The target is a DUF2255 family protein from Lactobacillaceae.

Target sequence: MWTQEELDAIDQEDSLFISIPNAEGKMHKPTYIWGVSSNGSFYARGASGVTSKWYQAALVAKKAHIVIGSVEKDVILEFPTDIKTKINVDKAFRQKYNSYLDLMTSEAVSAATVKMIPIN

Starting nanobody, numbered sequentially along the chain: EVQLLESGGGLVQPGGSLRLSCAASGFSVERGVMSWVRQAPGKGPEWVSGILSGDSPGYYADSVKGRFTISRDNSKNTLYLQMNSLRAEDTAVYYCARESALKTSDPYAYRGQGTLVTVSS

All structures and effects on binding here are computed, not measured, and reflect how a structure prediction model judges the interface.

## Design 1: Leu52Asn

Q: What does Leu52Asn, in the binder's CDR2, do to the starting design?

A: Predicted binding is weaker. Leu52 rests against the target's Trp34 and Tyr100, and with asparagine there the model cannot place the binder reliably. A polar amide is probably a poor substitute for a hydrocarbon beside these aromatic rings. The starting design remains the running best.

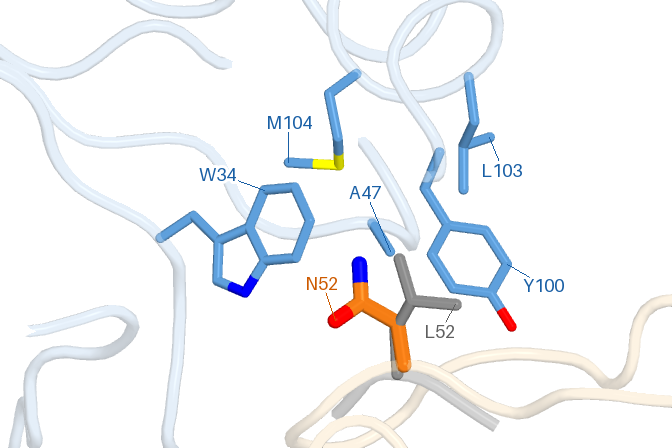
Leu52Asn, with the old side chain in gray, the new one in orange, and target residues including Trp34 and Tyr100 in blue. These views use one predicted model apiece and draw its polar contacts as dashes; a bond that most other predictions lack is treated as absent in the text.

## Design 2: Lys103Asn

Q: How does the binder respond to Lys103Asn in CDR3?

A: Predicted binding is about the same, so the running best stands. Lysine hydrogen-bonds to the backbone of target Arg94 and lies along Gln95, Tyr97 and Asn98. Asparagine keeps only the Asn98 contact and the main-chain hydrogen bond to target Lys96. Elsewhere, binder Arg31 shifts from target Phe17 to Tyr32, and binder Ser53 bonds to that tyrosine's backbone, which may offset the losses.

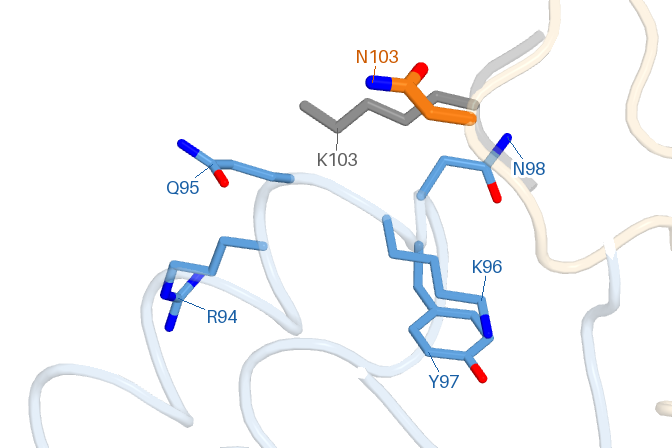
Lys103Asn beside the target stretch from Arg94 to Asn98.

## Design 3: Val29Leu

Q: What follows from Val29Leu, which adds a carbon in the binder's CDR1?

A: The mutation is computed to be roughly neutral and is not kept. Neither side chain makes lasting contact with the target, which is consistent with so little effect.

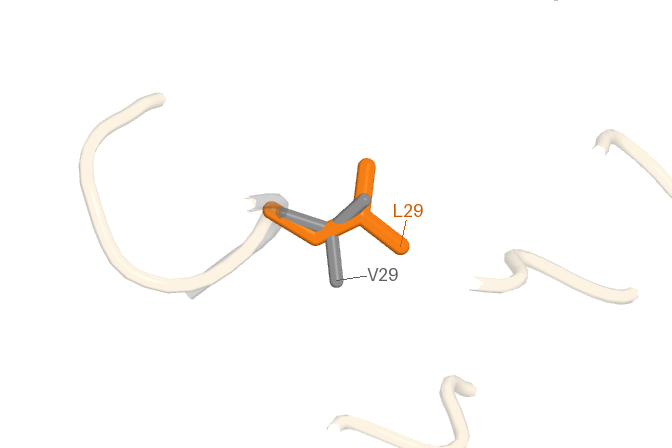
Val29Leu, with no target residue near enough to be drawn.

## Design 4: Leu52Arg

Q: And if Leu52Arg puts a long, positively charged side chain into CDR2?

A: This is computed to be unfavorable, and leucine stays. Where Leu52 lies against target Trp34 and Tyr100, the arginine variant has no dependable pose. Arginine can stack on aromatic rings, but here its length and the cost of burying its charge may outweigh that.

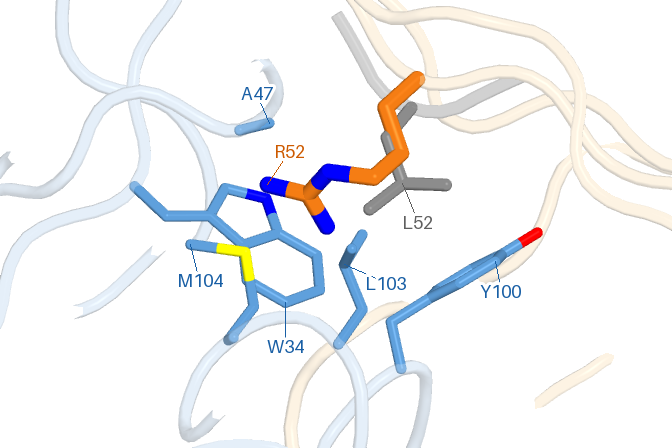
Leu52Arg near target Trp34, Ala47 and Tyr100.

## Design 5: Ala101Tyr

Q: What happens when Ala101Tyr trades a methyl group for an aromatic ring in CDR3?

A: Predicted binding weakens, and the mutation is dropped. Binder Ala101 nestles against target Trp34 and Tyr97 while its backbone pairs with that of Asn98. The tyrosine variant cannot be positioned with confidence, plausibly because the ring is too large for a spot where the main chains run so close.

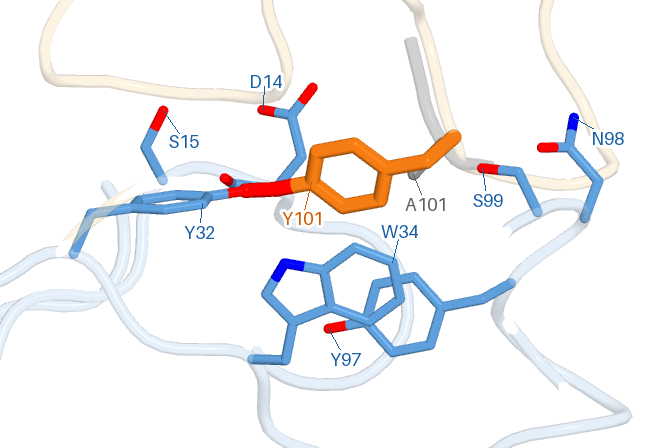
Ala101Tyr among target Trp34, Tyr97 and Asn98.

## Design 6: Glu30Asp and Leu52Pro

Q: How do Glu30Asp in CDR1 and Leu52Pro in CDR2 fare together?

A: Predicted binding is stronger, and the pair becomes the running best. Asp30 preserves the salt bridge that glutamate makes with target Lys29. Pro52 still touches target Tyr100 and meets Trp34 through a backbone hydrogen bond, although binder Val33 and Trp47 lose contact with Tyr100. A compact, nonpolar ring that stiffens the loop may suit this aromatic patch, but the effects of the two mutations cannot be separated.

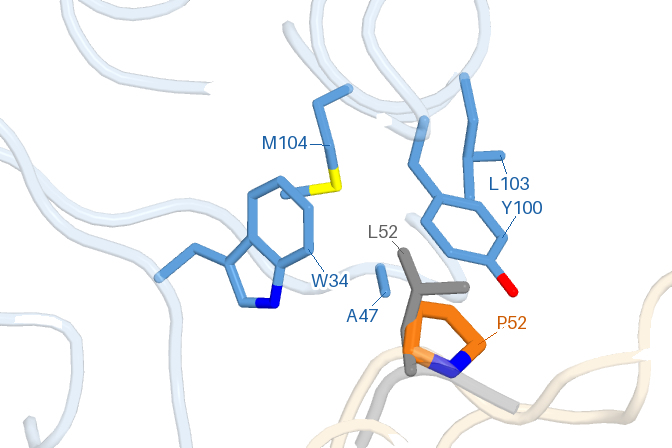
Leu52Pro with target Trp34, Tyr100 and Leu103.

## Design 7: Gly32Met

Q: What comes of giving a CDR1 glycine a side chain, with Gly32Met?

A: The change is computed to be unfavorable, so glycine stays. Both residues only graze target Tyr32, and binder Trp47 even regains its contact with target Tyr100. The contacts do not explain the result, though the loop may need glycine's small size or flexibility.

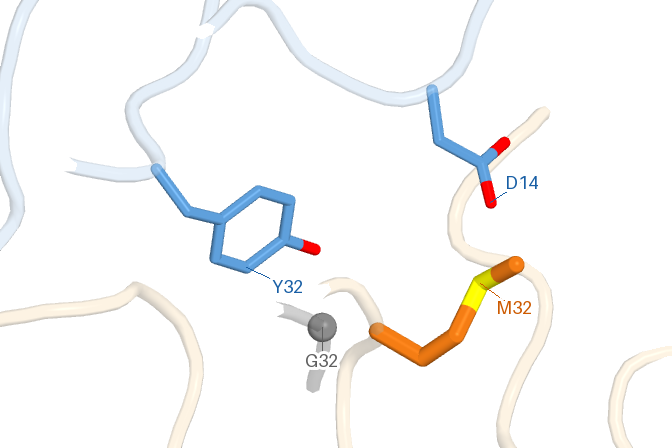
Gly32Met near target Asp14 and Tyr32.

## Design 8: Arg31Tyr and Leu102Trp

Q: What about two aromatic residues at once, Arg31Tyr in CDR1 and Leu102Trp in CDR3?

A: Predicted binding is much weaker, and neither is kept. In the running best, Arg31 leans on target Phe17, and Leu102 fits among target Glu13, Asp14, Lys96 and Tyr97. No reliable arrangement emerges for the variant. Tryptophan may overfill the leucine's site, but either mutation could be responsible.

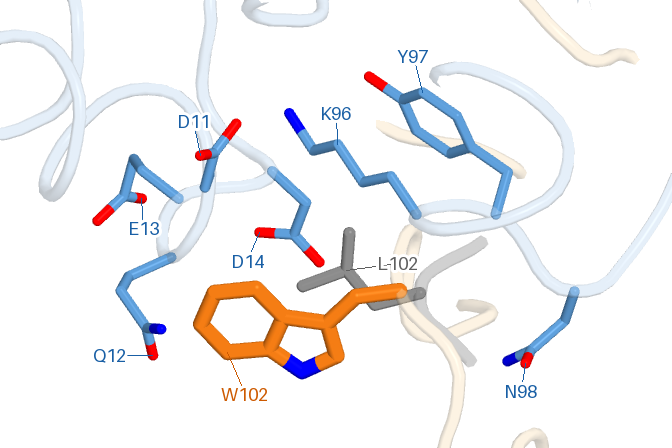
Leu102Trp among target Glu13, Asp14, Lys96 and Tyr97.

## Design 9: Pro52Met and Lys103Tyr

Q: Which way do Pro52Met in CDR2 and Lys103Tyr in CDR3 move the prediction?

A: Toward weaker predicted binding, so the running best is unchanged. Pro52 engages target Trp34 and Tyr100, while Lys103 runs along the target from Gln95 to Asn98. With both replaced, the model settles on no clear pose. Bulkier residues might disturb either patch, and this design cannot tell us which.

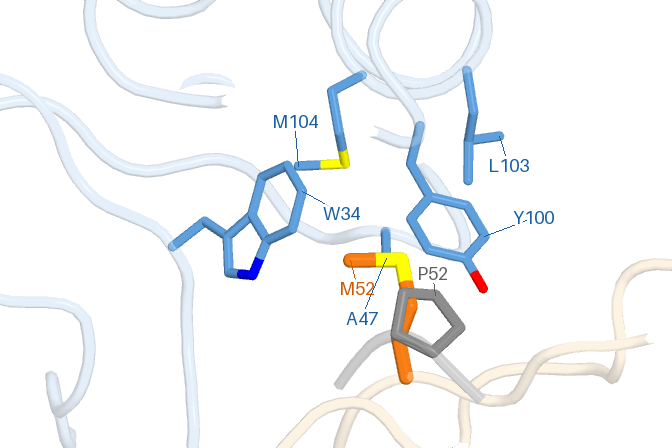
Pro52Met beside target Trp34, Ala47 and Tyr100.

## Design 10: Asp55His and Tyr59Asn

Q: Suppose CDR2 takes both Asp55His and Tyr59Asn. What then?

A: The pair is computed to be strongly unfavorable and is set aside. Asp55 hydrogen-bonds to the backbone of target Lys53 and Trp54, and Tyr59 lies against target Tyr100 and Leu103. The variant's placement is uncertain. A carboxylate is a good partner for backbone NH groups and a ring covers nonpolar surface well, so either loss could matter.

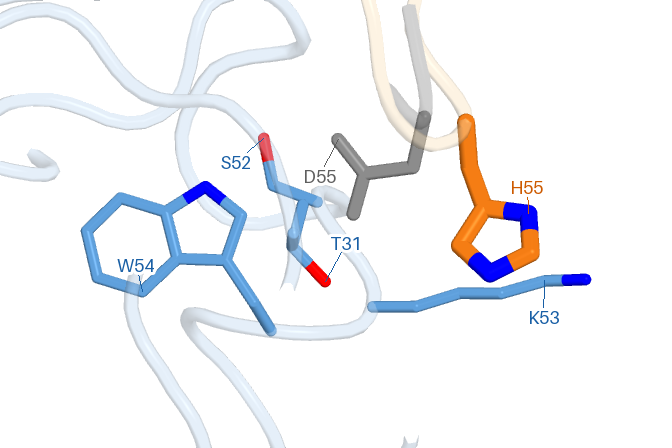
Asp55His, laid onto the earlier design's pose, near target Ser52, Lys53 and Trp54.

## Design 11: Ile51Pro

Q: What does a second proline in CDR2, from Ile51Pro, bring?

A: It brings weaker predicted binding, and isoleucine is retained. Ile51 only brushes target Tyr100, yet the variant has no trustworthy pose. The cause may lie within the nanobody: this position usually helps support the fold, and proline removes a backbone NH and restricts the chain's shape.

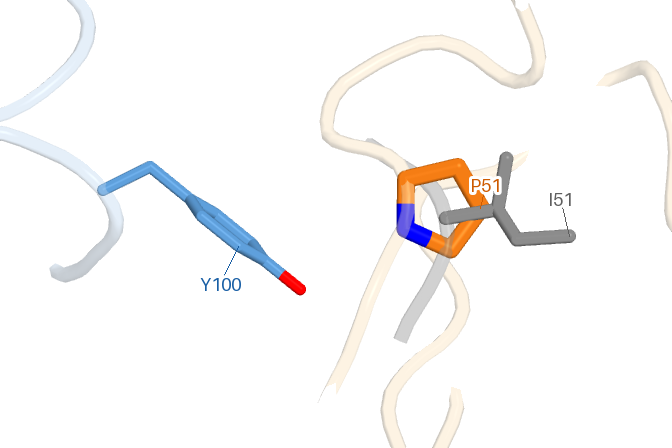
Ile51Pro with target Tyr100.

## Design 12: Gly54His

Q: How does Gly54His, in the CDR2 loop, compare with the running best?

A: It is computed to be favorable and is carried forward. Glycine's main-chain hydrogen bond with target Tyr32 gives way to histidine resting on target Thr31. Binder Asp55 gains a hydrogen bond to target Ser48, and binder Ala101 a main-chain bond with target Ser99, while binder Lys103 loses its bond with target Lys96. The benefit may come from both the added surface and these small adjustments.

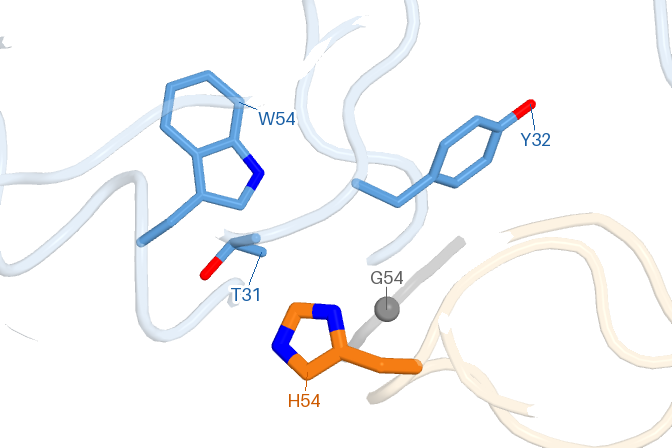
Gly54His beside target Thr31, Tyr32 and Trp54.

## Design 13: Pro52Glu

Q: What is the effect of a negative charge in CDR2, through Pro52Glu?

A: Predicted binding becomes far weaker, so proline stays. Pro52 bonds through its backbone to target Trp34 and sits against Tyr100, whereas the glutamate variant finds no convincing pose. Taken with asparagine and arginine, this suggests that the patch disfavors polar side chains, whatever their charge.

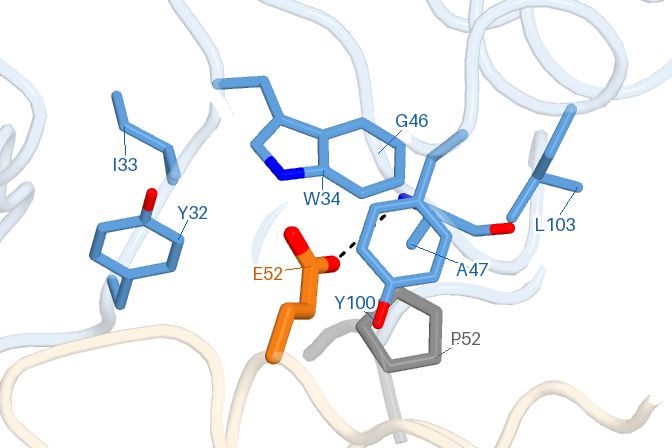
Pro52Glu among target Tyr32, Trp34 and Tyr100.

## Design 14: Lys103Thr

Q: Where does Lys103Thr in CDR3 leave the binder?

A: The mutation is computed to be highly unfavorable and is not adopted. Lysine reaches the backbone of target Arg94 and contacts Gln95, Tyr97 and Asn98, but with threonine the complex is poorly defined. Since asparagine is tolerated in the starting design, lost charge or length seems an incomplete explanation. Threonine's branching next to the backbone may matter, as may the mutations acquired since.

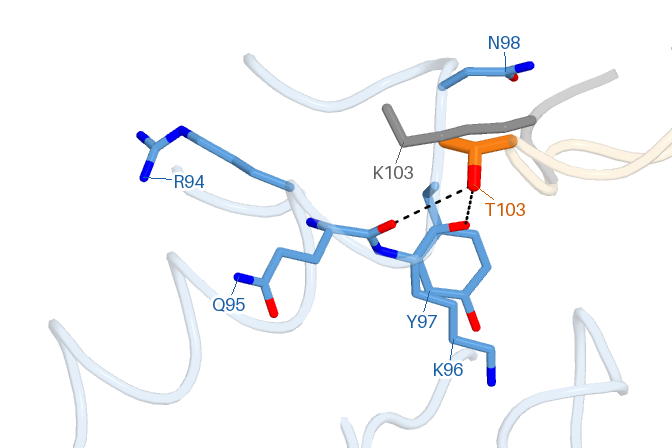
Lys103Thr alongside target Arg94 through Asn98.

## Design 15: Ala101Leu and Lys103Arg

Q: What results from enlarging two CDR3 residues, with Ala101Leu and Lys103Arg?

A: Predicted binding is essentially unchanged, and the running best holds. Leu101 keeps the contacts with target Trp34 and Tyr97 and adds packing against Asp14, but loses the main-chain bond with Ser99. Arg103 bonds to the backbone of target Gln95 instead of Arg94 and restores the pairing with Lys96.

Elsewhere, binder Pro52 gains contact with target Ala47 and Leu103, and binder Ser100 with target Asn98, while binder Leu102 leaves target Tyr97. The gains and losses appear to cancel.

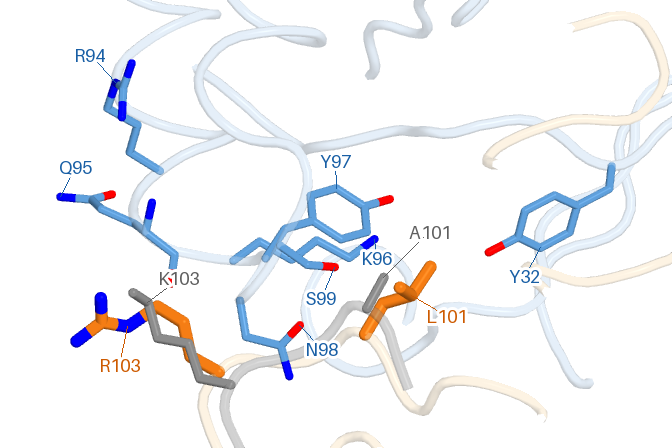
Ala101Leu and Lys103Arg with target Tyr32 and Arg94 through Ser99.

## Design 16: Arg31Gln and Ala101Pro

Q: How does the combination of Arg31Gln in CDR1 and Ala101Pro in CDR3 turn out?

A: Predicted binding strengthens, and both join the running best. Gln31 stays against target Phe17 and adds a hydrogen bond to the backbone of Pro30. Pro101 trades alanine's backbone bond to target Asp14 for packing against it and keeps the other contacts, while binder Lys103 pairs again with target Lys96. Proline may hold CDR3 in a suitable shape, but neither mutation is tested alone.

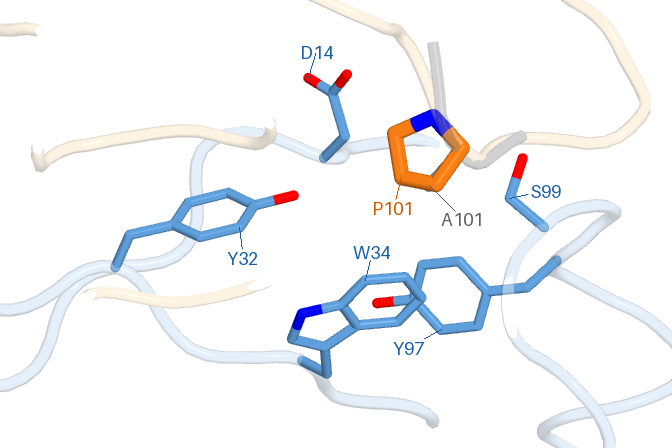
Ala101Pro among target Asp14, Trp34 and Tyr97.

## Design 17: Ser100Asn

Q: What does Ser100Asn, one polar residue for another in CDR3, change?

A: It is computed to be favorable, giving a new running best. Serine barely reaches target Ser99, and asparagine only skims target Asp14. Binder Lys103, however, gains a hydrogen bond to the backbone of target Tyr97, so the effect may be indirect, through the shape of the loop.

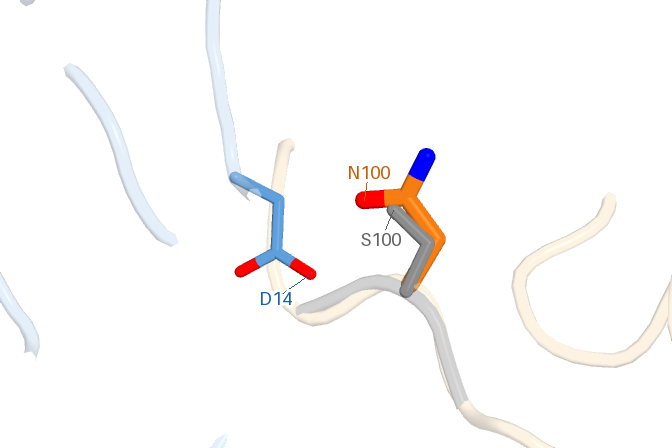
Ser100Asn near target Asp14.

## Design 18: Gln31Leu and Gly32Ser

Q: What do the neighboring CDR1 mutations Gln31Leu and Gly32Ser do?

A: Predicted binding is weaker, and both are dropped. Leu31 still touches target Phe17, but its side chain cannot make glutamine's hydrogen bond to Pro30. Ser32 loses glycine's faint contact with target Tyr32. The missing bond is a plausible cause, but so is replacing the glycine, as Gly32Met suggests.

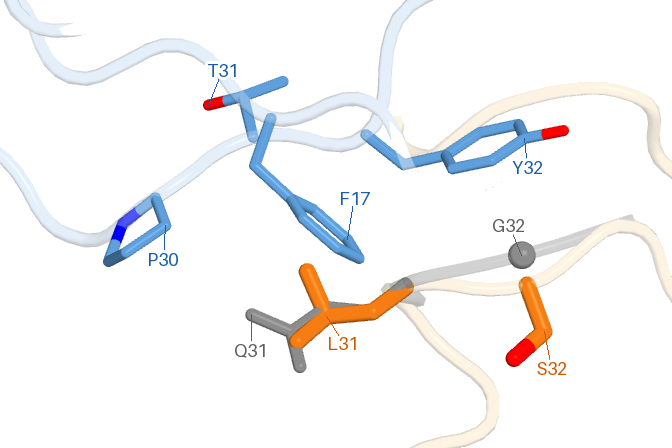
Gln31Leu and Gly32Ser near target Phe17, Pro30 and Tyr32.

## The overall best

Design 17 ranks highest, with far stronger predicted binding than the start and a confidently modelled interface. It carries Glu30Asp, Arg31Gln, Leu52Pro, Gly54His, Ser100Asn and Ala101Pro.

Final sequence: EVQLLESGGGLVQPGGSLRLSCAASGFSVDQGVMSWVRQAPGKGPEWVSGIPSHDSPGYYADSVKGRFTISRDNSKNTLYLQMNSLRAEDTAVYYCARENPLKTSDPYAYRGQGTLVTVSS

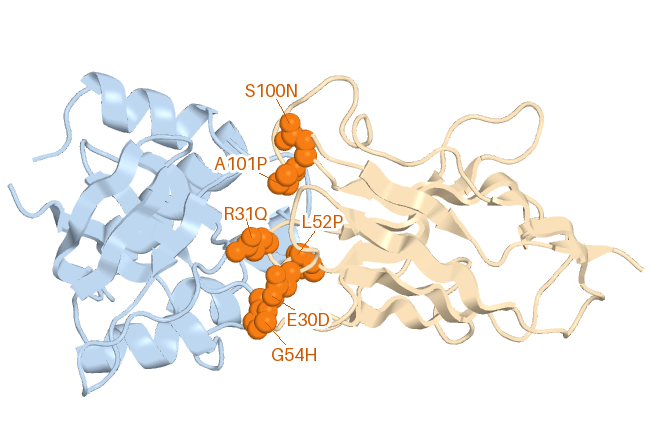
The whole final complex, with the target in pale blue, the binder in pale orange, and side chains that differ from the start as orange spheres.

## What this target wants

The predictions favor compact, nonpolar binder residues against the target's aromatic Trp34, Tyr97 and Tyr100. The best design has proline at both 52 and 101, each introduced alongside another mutation, with binder Val33, Tyr59 and Leu102 supplying further packing.

Around that center, the favored design makes hydrogen bonds to the target's backbone. Binder Gln31 reaches target Pro30, binder Asp55 reaches target Lys53, and binder Lys103 reaches target Arg94 and Tyr97, while the CDR3 main chain pairs with target Asn98 and Ser99. Histidine at binder position 54 and asparagine at 100 are each favored as single mutations.

In the binder, the predictions argue against polar or charged side chains at 52, tyrosine at 101, threonine at 103, proline at 51 and methionine in place of Gly32. Less certainly, because the mutations come in pairs, they also discourage aromatic residues at 31 and 102 and giving up Asp55 and Tyr59.